# Substitutions in a minibinder against a Marsarchaeota nitroreductase domain-containing protein

The binder covered a mixed surface on its target, a nitroreductase domain-containing protein from Candidatus Marsarchaeota. Its first helix lay against a helical stretch of the target, while its third ran from an arginine-rich patch across a group of aromatic side chains. All structures and binding outcomes described here were computed, not measured in a laboratory.

Target sequence: MDLYEAIRKRVACRAFTKQMVPKEKILKILEAGNMAPSPENYQPWEFIIIEDPKIREALTELKLESRRQVLKETYPNLNDEEIEKRVQGNKTALQTASYLIAVCYKDVDNPAETGNMKLSFSSIAAWTCISYMWLAATAEGLGMSPTFYSYHVYNKVKKLLGLPENYHLAAVIRIGYPAKKPLGRKKTVKPLKSKLHLNTFGNPYSLTME

Starting 78-residue minibinder: GNPNEFTLEELNAIERRLLRIRKRIMDKYGIDGDPISAMTKAKSPEQAELNLIIAEDRMFVVEALFIEVHIQKEKLAQ

A model of the two together, with the target as the first chain:
Amino acid sequence: MDLYEAIRKRVACRAFTKQMVPKEKILKILEAGNMAPSPENYQPWEFIIIEDPKIREALTELKLESRRQVLKETYPNLNDEEIEKRVQGNKTALQTASYLIAVCYKDVDNPAETGNMKLSFSSIAAWTCISYMWLAATAEGLGMSPTFYSYHVYNKVKKLLGLPENYHLAAVIRIGYPAKKPLGRKKTVKPLKSKLHLNTFGNPYSLTME
Amino acid sequence: GNPNEFTLEELNAIERRLLRIRKRIMDKYGIDGDPISAMTKAKSPEQAELNLIIAEDRMFVVEALFIEVHIQKEKLAQ
Repeated sequence: MDLYEAIRKRVACRAFTKQMVPKEKILKILEAGNMAPSPENYQPWEFIIIEDPKIREALTELKLESRRQVLKETYPNLNDEEIEKRVQGNKTALQTASYLIAVCYKDVDNPAETGNMKLSFSSIAAWTCISYMWLAATAEGLGMSPTFYSYHVYNKVKKLLGLPENYHLAAVIRIGYPAKKPLGRKKTVKPLKSKLHLNTFGNPYSLTME
Repeated sequence: GNPNEFTLEELNAIERRLLRIRKRIMDKYGIDGDPISAMTKAKSPEQAELNLIIAEDRMFVVEALFIEVHIQKEKLAQ
């Protein structure tokens, strides 16, 4: 599909079929992410292709623990039984995705080496990379979604994946064929007109093409 | 210090704001993977699915920012 159709269709994919994605499509997605811009073109991202079922299972269990911690932190009055009931849904997507790809990035926050580029720009570059991957996956007819690990388990995930101290995990990317037609065509996007300003903030910009 | 680095006080303030934003998203659209919460916020299974899609799209930035705060706090501890 063309770029603008991919932009309109891109949503987080929650469920995948059992159909395996051809490696050729995965490589196209990775190449698209690798073309993302970065400060000083330092390209801090790295891709870990996760094929070992033991690592996939460990990532799944850490995601369930991540969710338990988030629920406890957000809703302190929930008991353990209520929490356990609520985390069950996170398991299936990690287990059914055709590919899991950890996107990590080198922390280049040494001012002497990067000049003034230490304020989280490595993370911004990694998420630009992921955004390019997401559009490419959508263009290939695939579903994609990032998996986040909360700070409660983050260092355990880094250790599981063997990340050196100066590397950080952006997300574990789930890729596969969508199990359902996406409902993302029902837009939650605010109207563009309300976000346009002429010259200075608050001065409305006309959408007319005259 | 360095004007390009956050202090611990600033990081704690950012974290408190992220906690409030996360709770607001979860309260409004449901808890990902919780069918009871999703149905409580929706009048149909289709609306419940849409609410979970919306929640995930909005939470992705919040979760990324939580991790950035975590990384920055670890740097200050070194």

Each trial made one substitution in the binder and was compared with the running best, initially the starting design.

## Trial 1: p.Asp57Glu

Binder Asp57, in the third helix, formed a salt bridge with target Arg10. With p.Asp57Glu, the complex was predicted to be more stable, and the variant became the running best.

Glu57 kept the salt bridge, packed against target Val11 and Ala12, and hydrogen-bonded to the Ala12 backbone. The extra methylene probably let the carboxylate reach further into this loop. Elsewhere, binder Ile36, Leu50 and Ile67 gained contact with target Arg86, Arg185 and Phe148, respectively, while binder Ile31 lost target Tyr75 and binder Phe60 lost target Trp127.

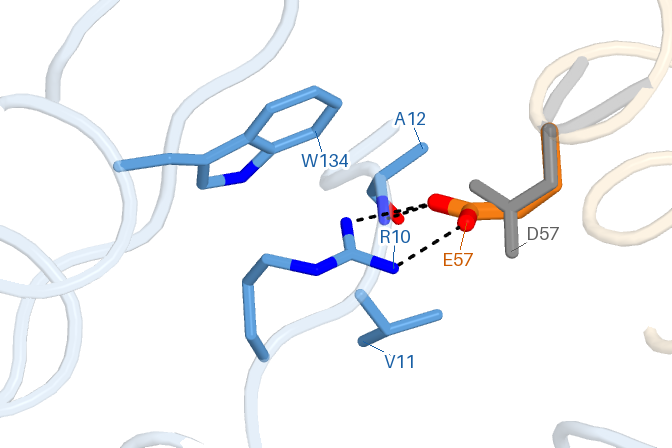
The p.Asp57Glu site, with the old side chain in gray, the new one in orange, and target Arg10, Val11, Ala12 and Trp134 in blue. Only one of the repeated predictions is pictured each time, with dashes for its possible hydrogen bonds; the text follows the consensus of the predictions, so the two can differ.

## Trial 2: p.His70Tyr

Further along the third helix, binder His70 lay against target Tyr151 and Tyr154 and hydrogen-bonded to Asn155. For this binder, p.His70Tyr was modelled as binding-neutral and was not kept.

Tyr70 preserved those interactions and added packing against Asn155, suggesting that either polar aromatic ring could fill the role.

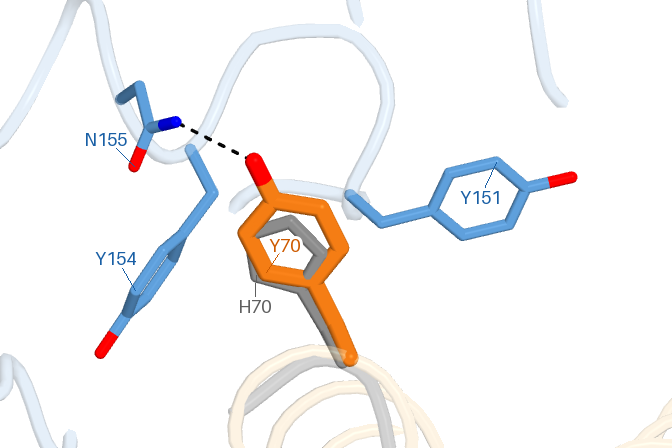
The p.His70Tyr site with target Tyr151, Tyr154 and Asn155.

## Trial 3: p.Phe6Ile

Phe6, in the binder's N-terminal loop, rested against target Lys118. When it came to p.Phe6Ile, predicted binding stayed where it was, and Phe6 was retained.

Ile6 also touched Lys118, although the salt bridge from binder Glu10 to that lysine was lost. The contact apparently did not require an aromatic ring.

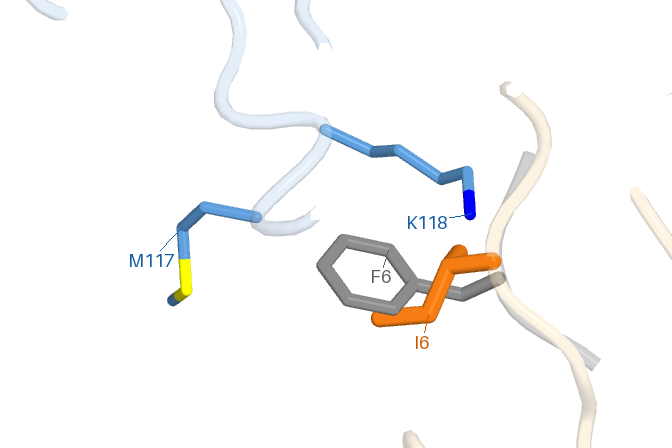
The p.Phe6Ile site with target Met117 and Lys118.

## Trial 4: p.Arg22Tyr

Binder Arg22, in the first helix, packed against target Val70 and formed a salt bridge with Glu73. According to the prediction, p.Arg22Tyr probably impaired binding, and it was dropped.

Tyr22 still met Val70 but had no charge to pair with Glu73. Nearby, binder Leu19 lost contact with target Glu73, as did binder Met26 with target Val70. The missing salt bridge and looser packing likely outweighed gains elsewhere, including a hydrogen bond from binder Gln72 to the backbone of target Lys118.

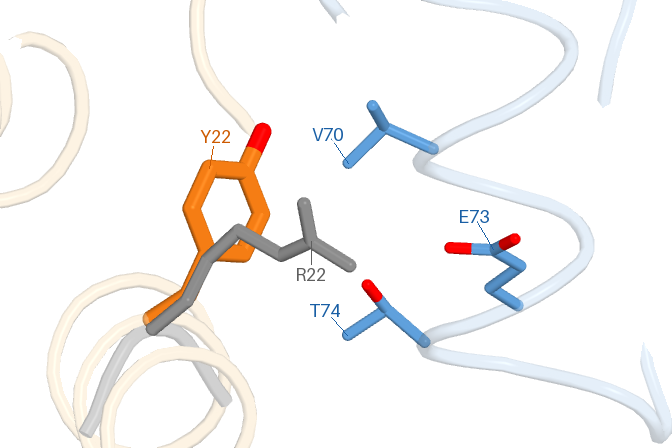
The p.Arg22Tyr site with target Val70, Glu73 and Thr74.

## Trial 5: p.Phe60Ile

Binder Phe60, midway along the third helix, contacted target Trp134 and Phe148. Computational assessment of p.Phe60Ile suggested better binding, and it joined p.Asp57Glu in the running best.

Ile60 kept both partners and also reached target Trp127 and Pro146. A compact, branched side chain may have fitted among these rings more closely than a flat phenyl group could.

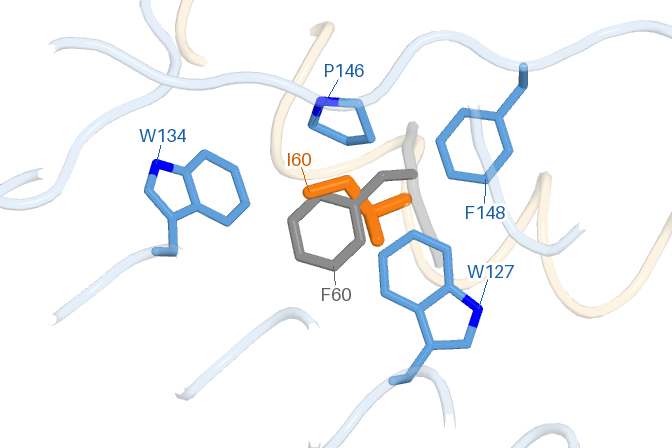
The p.Phe60Ile site with target Trp127, Trp134, Pro146 and Phe148.

## Trial 6: p.Ile31Asp

Ile31, in the loop after the binder's first helix, made a hydrophobic contact with target Leu71. The p.Ile31Asp variant's predicted binding paralleled that of the running best, which stayed unchanged.

Asp31 gave up that contact for a salt bridge with target Arg67, while binder Asp32 lost its own bridge to the same arginine. The charge pair seemed simply to have moved between neighbours.

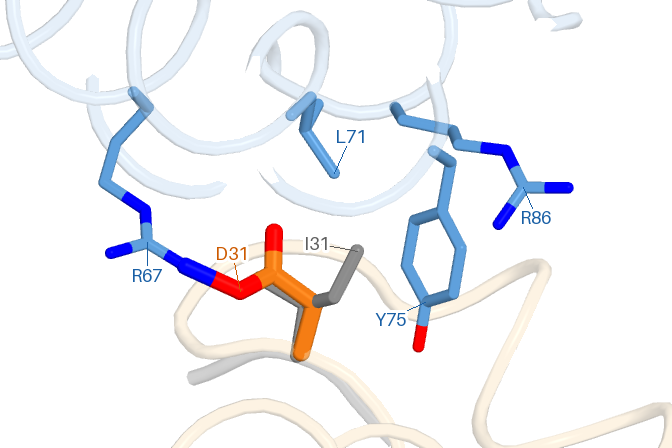
The p.Ile31Asp site with target Arg67, Leu71, Tyr75 and Arg86.

## Trial 7: p.Ile71Tyr

Binder Ile71, late in the third helix, sat against target His168. Once the binder acquired p.Ile71Tyr, the complex was predicted to be less stable, so Ile71 stayed.

Tyr71 maintained the His168 contact and both touched and hydrogen-bonded to target Asp107. However, binder His70 lost its packing with target Tyr154 and its hydrogen bond to Asn155, and binder Ile67 parted from target Phe148. Accommodating the larger ring plausibly disturbed this stretch of helix by more than the new bond could repay.

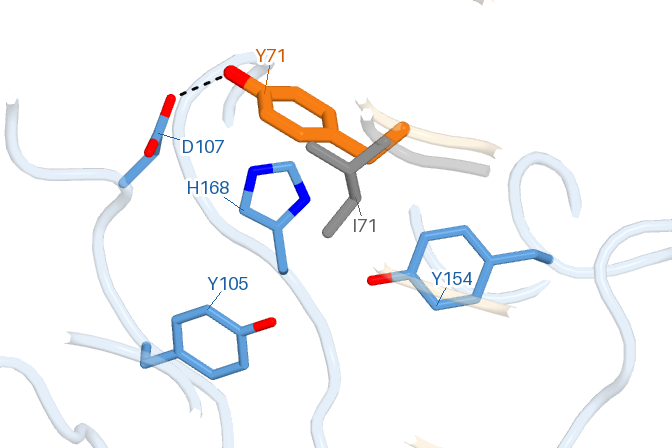
The p.Ile71Tyr site with target Tyr105, Asp107, Tyr154 and His168.

## Trial 8: p.Glu74Ser

Near the end of the third helix, binder Glu74 hydrogen-bonded to target Asn155. In this binder, p.Glu74Ser was computed to neither help nor hinder binding and was not adopted.

The shorter serine made no lasting target contact, while a backbone hydrogen bond appeared between binder Gly33 and target Gly89. The original bond may have contributed little, or its loss may have been offset.

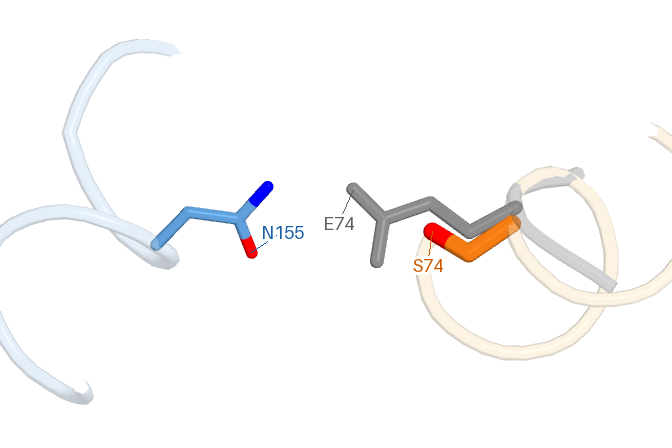
The p.Glu74Ser site with target Asn155.

## Trial 9: p.Phe6Ala

In the running best, the binder's loop residue Phe6 now touched target Lys118 and Leu119. With p.Phe6Ala, modelled binding held level, and the substitution was set aside.

Ala6 had no persistent partner on the target. Binder Glu10 again lost its salt bridge to Lys118, while binder Glu68 gained contact with target Ser120. The ring's packing therefore appeared dispensable.

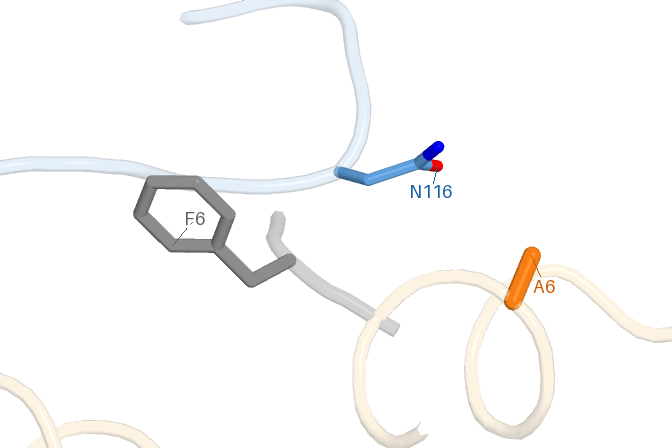
The p.Phe6Ala site with target Asn116, showing the old binder laid onto the new pose.

## Trial 10: p.Glu68His

Binder Glu68, in the third helix, only grazed target Tyr105, Ser120 and Ser123. As modelled, p.Glu68His probably made no difference to binding, and Glu68 remained.

His68 packed against Ser120 and hydrogen-bonded to the backbone of target Lys118, but binder Ala64 lost contact with target Trp127. These changes may have cancelled out.

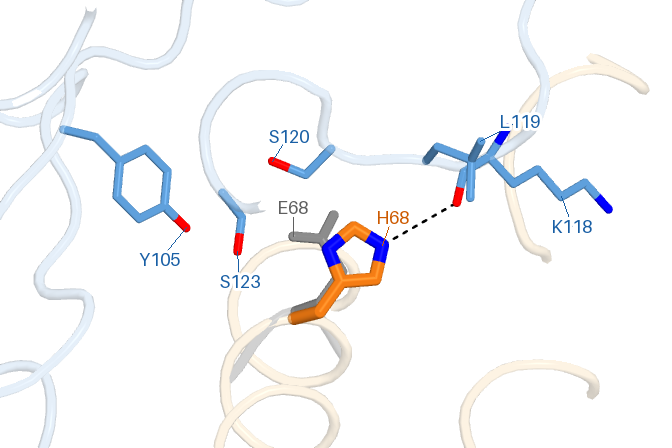
The p.Glu68His site with target Tyr105, Lys118, Leu119, Ser120 and Ser123.

## Trial 11: p.Glu63Lys

Binder Glu63, also in the third helix, leaned on target Phe148. The calculation for p.Glu63Lys suggested unchanged binding, and the running best stood.

The new lysine still packed against Phe148 but brought its positive charge near the target's own Lys63. The contact probably relied on the aliphatic stem common to glutamate and lysine. The contacts did not explain why the like charges were tolerated.

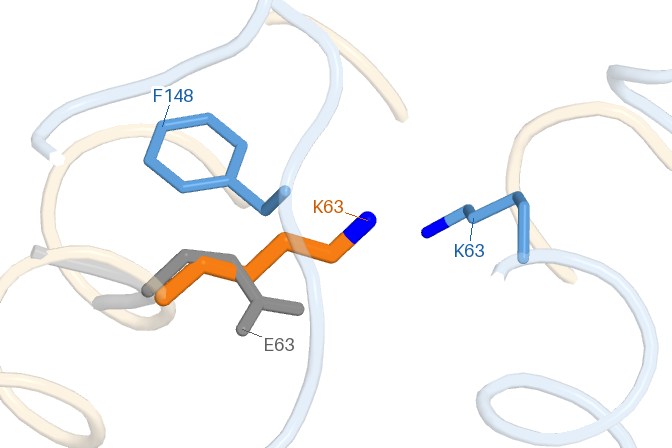
The binder's p.Glu63Lys site with target Lys63 and Phe148.

## Trial 12: p.Asn4Trp

Asn4, in the binder's N-terminal loop, hydrogen-bonded to the backbone of target Gly115. The p.Asn4Trp variant matched the running best in predicted binding and was not carried forward.

Trp4 instead lay against target Met117 and formed a backbone-to-backbone hydrogen bond with Lys118, while binder Ala64 lost target Trp127. The bulky residue apparently exchanged one set of interactions for another of similar value.

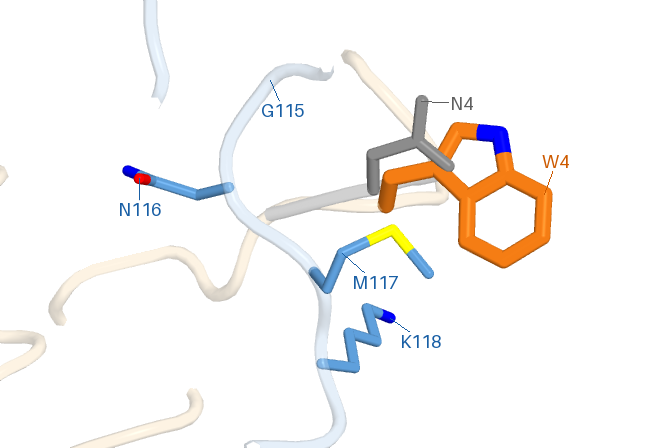
The p.Asn4Trp site with target Gly115, Asn116, Met117 and Lys118.

## Trial 13: p.Asn4Asp

This substitution put a carboxylate in place of the amide of binder Asn4, the residue bonded to target Gly115. With p.Asn4Asp, the complex was expected to be as stable as before, and Asn4 was kept.

Asp4 merely brushed target Gly115, Met117 and Lys118, and binder Asp32 lost its salt bridge with target Arg67. Together with the tryptophan result, this suggested that the Gly115 bond mattered little.

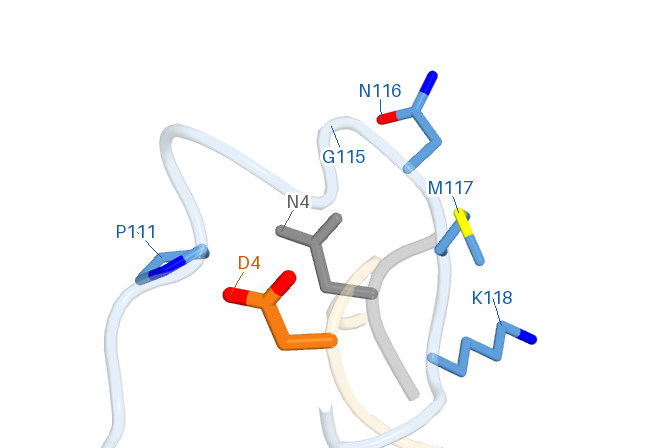
The p.Asn4Asp site with target Pro111, Gly115, Asn116, Met117 and Lys118.

## Trial 14: p.Pro3Asp

Binder Pro3, in the same loop, had only marginal contact with target Lys118. For this binder, p.Pro3Asp was predicted to be binding-neutral and was left out.

Asp3 remained at the fringe of target Asn116 and Lys118, and the bridge between binder Asp32 and target Arg67 was again absent. The new charge was probably too loosely positioned to pair with the lysine.

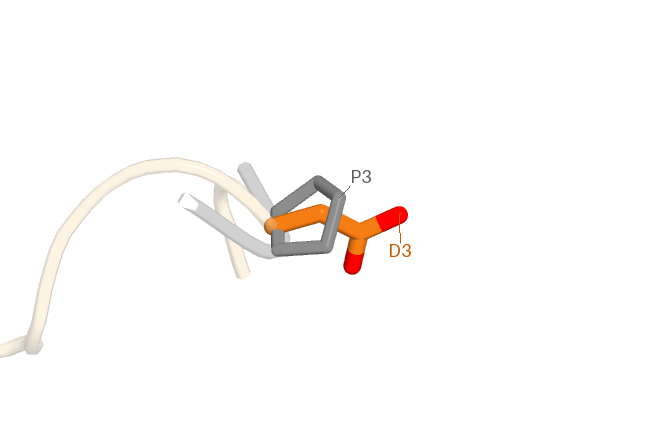
The p.Pro3Asp site, with no target residue close enough to be drawn.

## Trial 15: p.Phe6Asp

Here a small acidic residue replaced binder Phe6, whose ring lay against target Lys118 and Leu119. In the case of p.Phe6Asp, computed binding stayed about where it was, leaving the running best in place.

Asp6 made no sustained target contact, and binder Glu10 lost its bridge to Lys118. As isoleucine, alanine and aspartate all fared alike, this position likely contributed little.

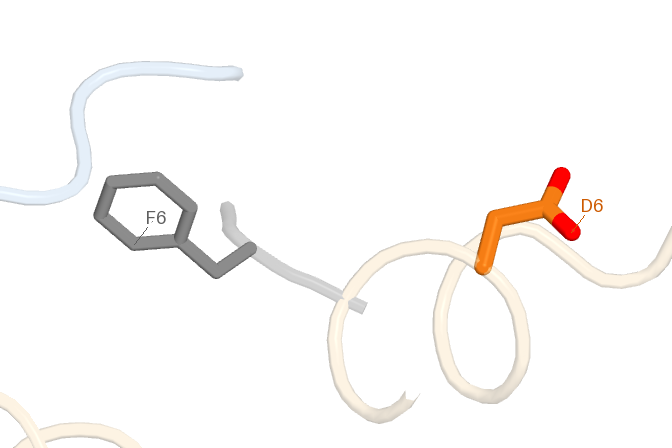
The p.Phe6Asp site, showing the old binder laid onto the new pose, with no target residue near enough to be drawn.

## The overall best design

The best design carried p.Asp57Glu and p.Phe60Ile. It ranked far above the starting design in predicted binding, and its interface was modelled with confidence.

Final sequence: GNPNEFTLEELNAIERRLLRIRKRIMDKYGIDGDPISAMTKAKSPEQAELNLIIAEERMIVVEALFIEVHIQKEKLAQ

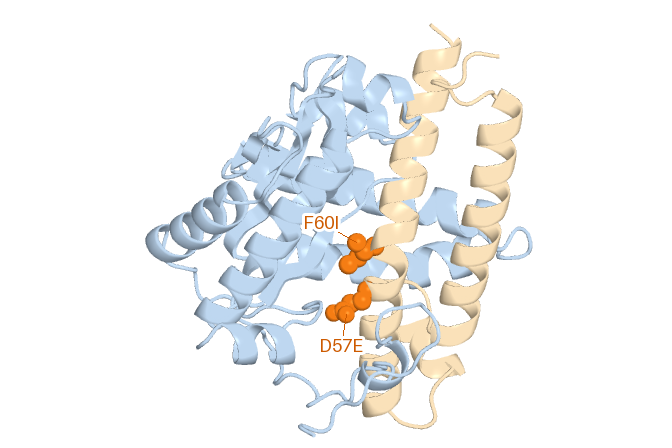
The whole final complex, with the target in pale blue, the binder in pale orange, and the side chains from p.Asp57Glu and p.Phe60Ile as orange spheres.

## What the predictions favored on this target

The binder's third helix carried much of the interface. At the target's arginine-rich patch, the predictions favored an acidic side chain with enough reach: glutamate over aspartate at binder position 57. Neighbouring Glu56, which was not varied, paired with target Arg14 and Arg174. Against the target's aromatic residues, they favored compact, branched hydrophobic side chains, with isoleucine ahead of phenylalanine at binder position 60 and of tyrosine at 71. Position 70 accepted either histidine or tyrosine. In the first helix, they favored arginine at position 22, opposite target Glu73, flanked by packing from binder Leu19 and Met26.

Binder positions 3, 4, 6, 31, 63, 68 and 74 tolerated the substitutions tried, without predicted benefit. The changes to avoid, on these predictions, were large aromatic rings at positions 60 and 71 and the exchange of the charge at 22 for a neutral ring. A new hydrogen bond was not enough to improve predicted binding when neighbouring residues lost their hold on the target.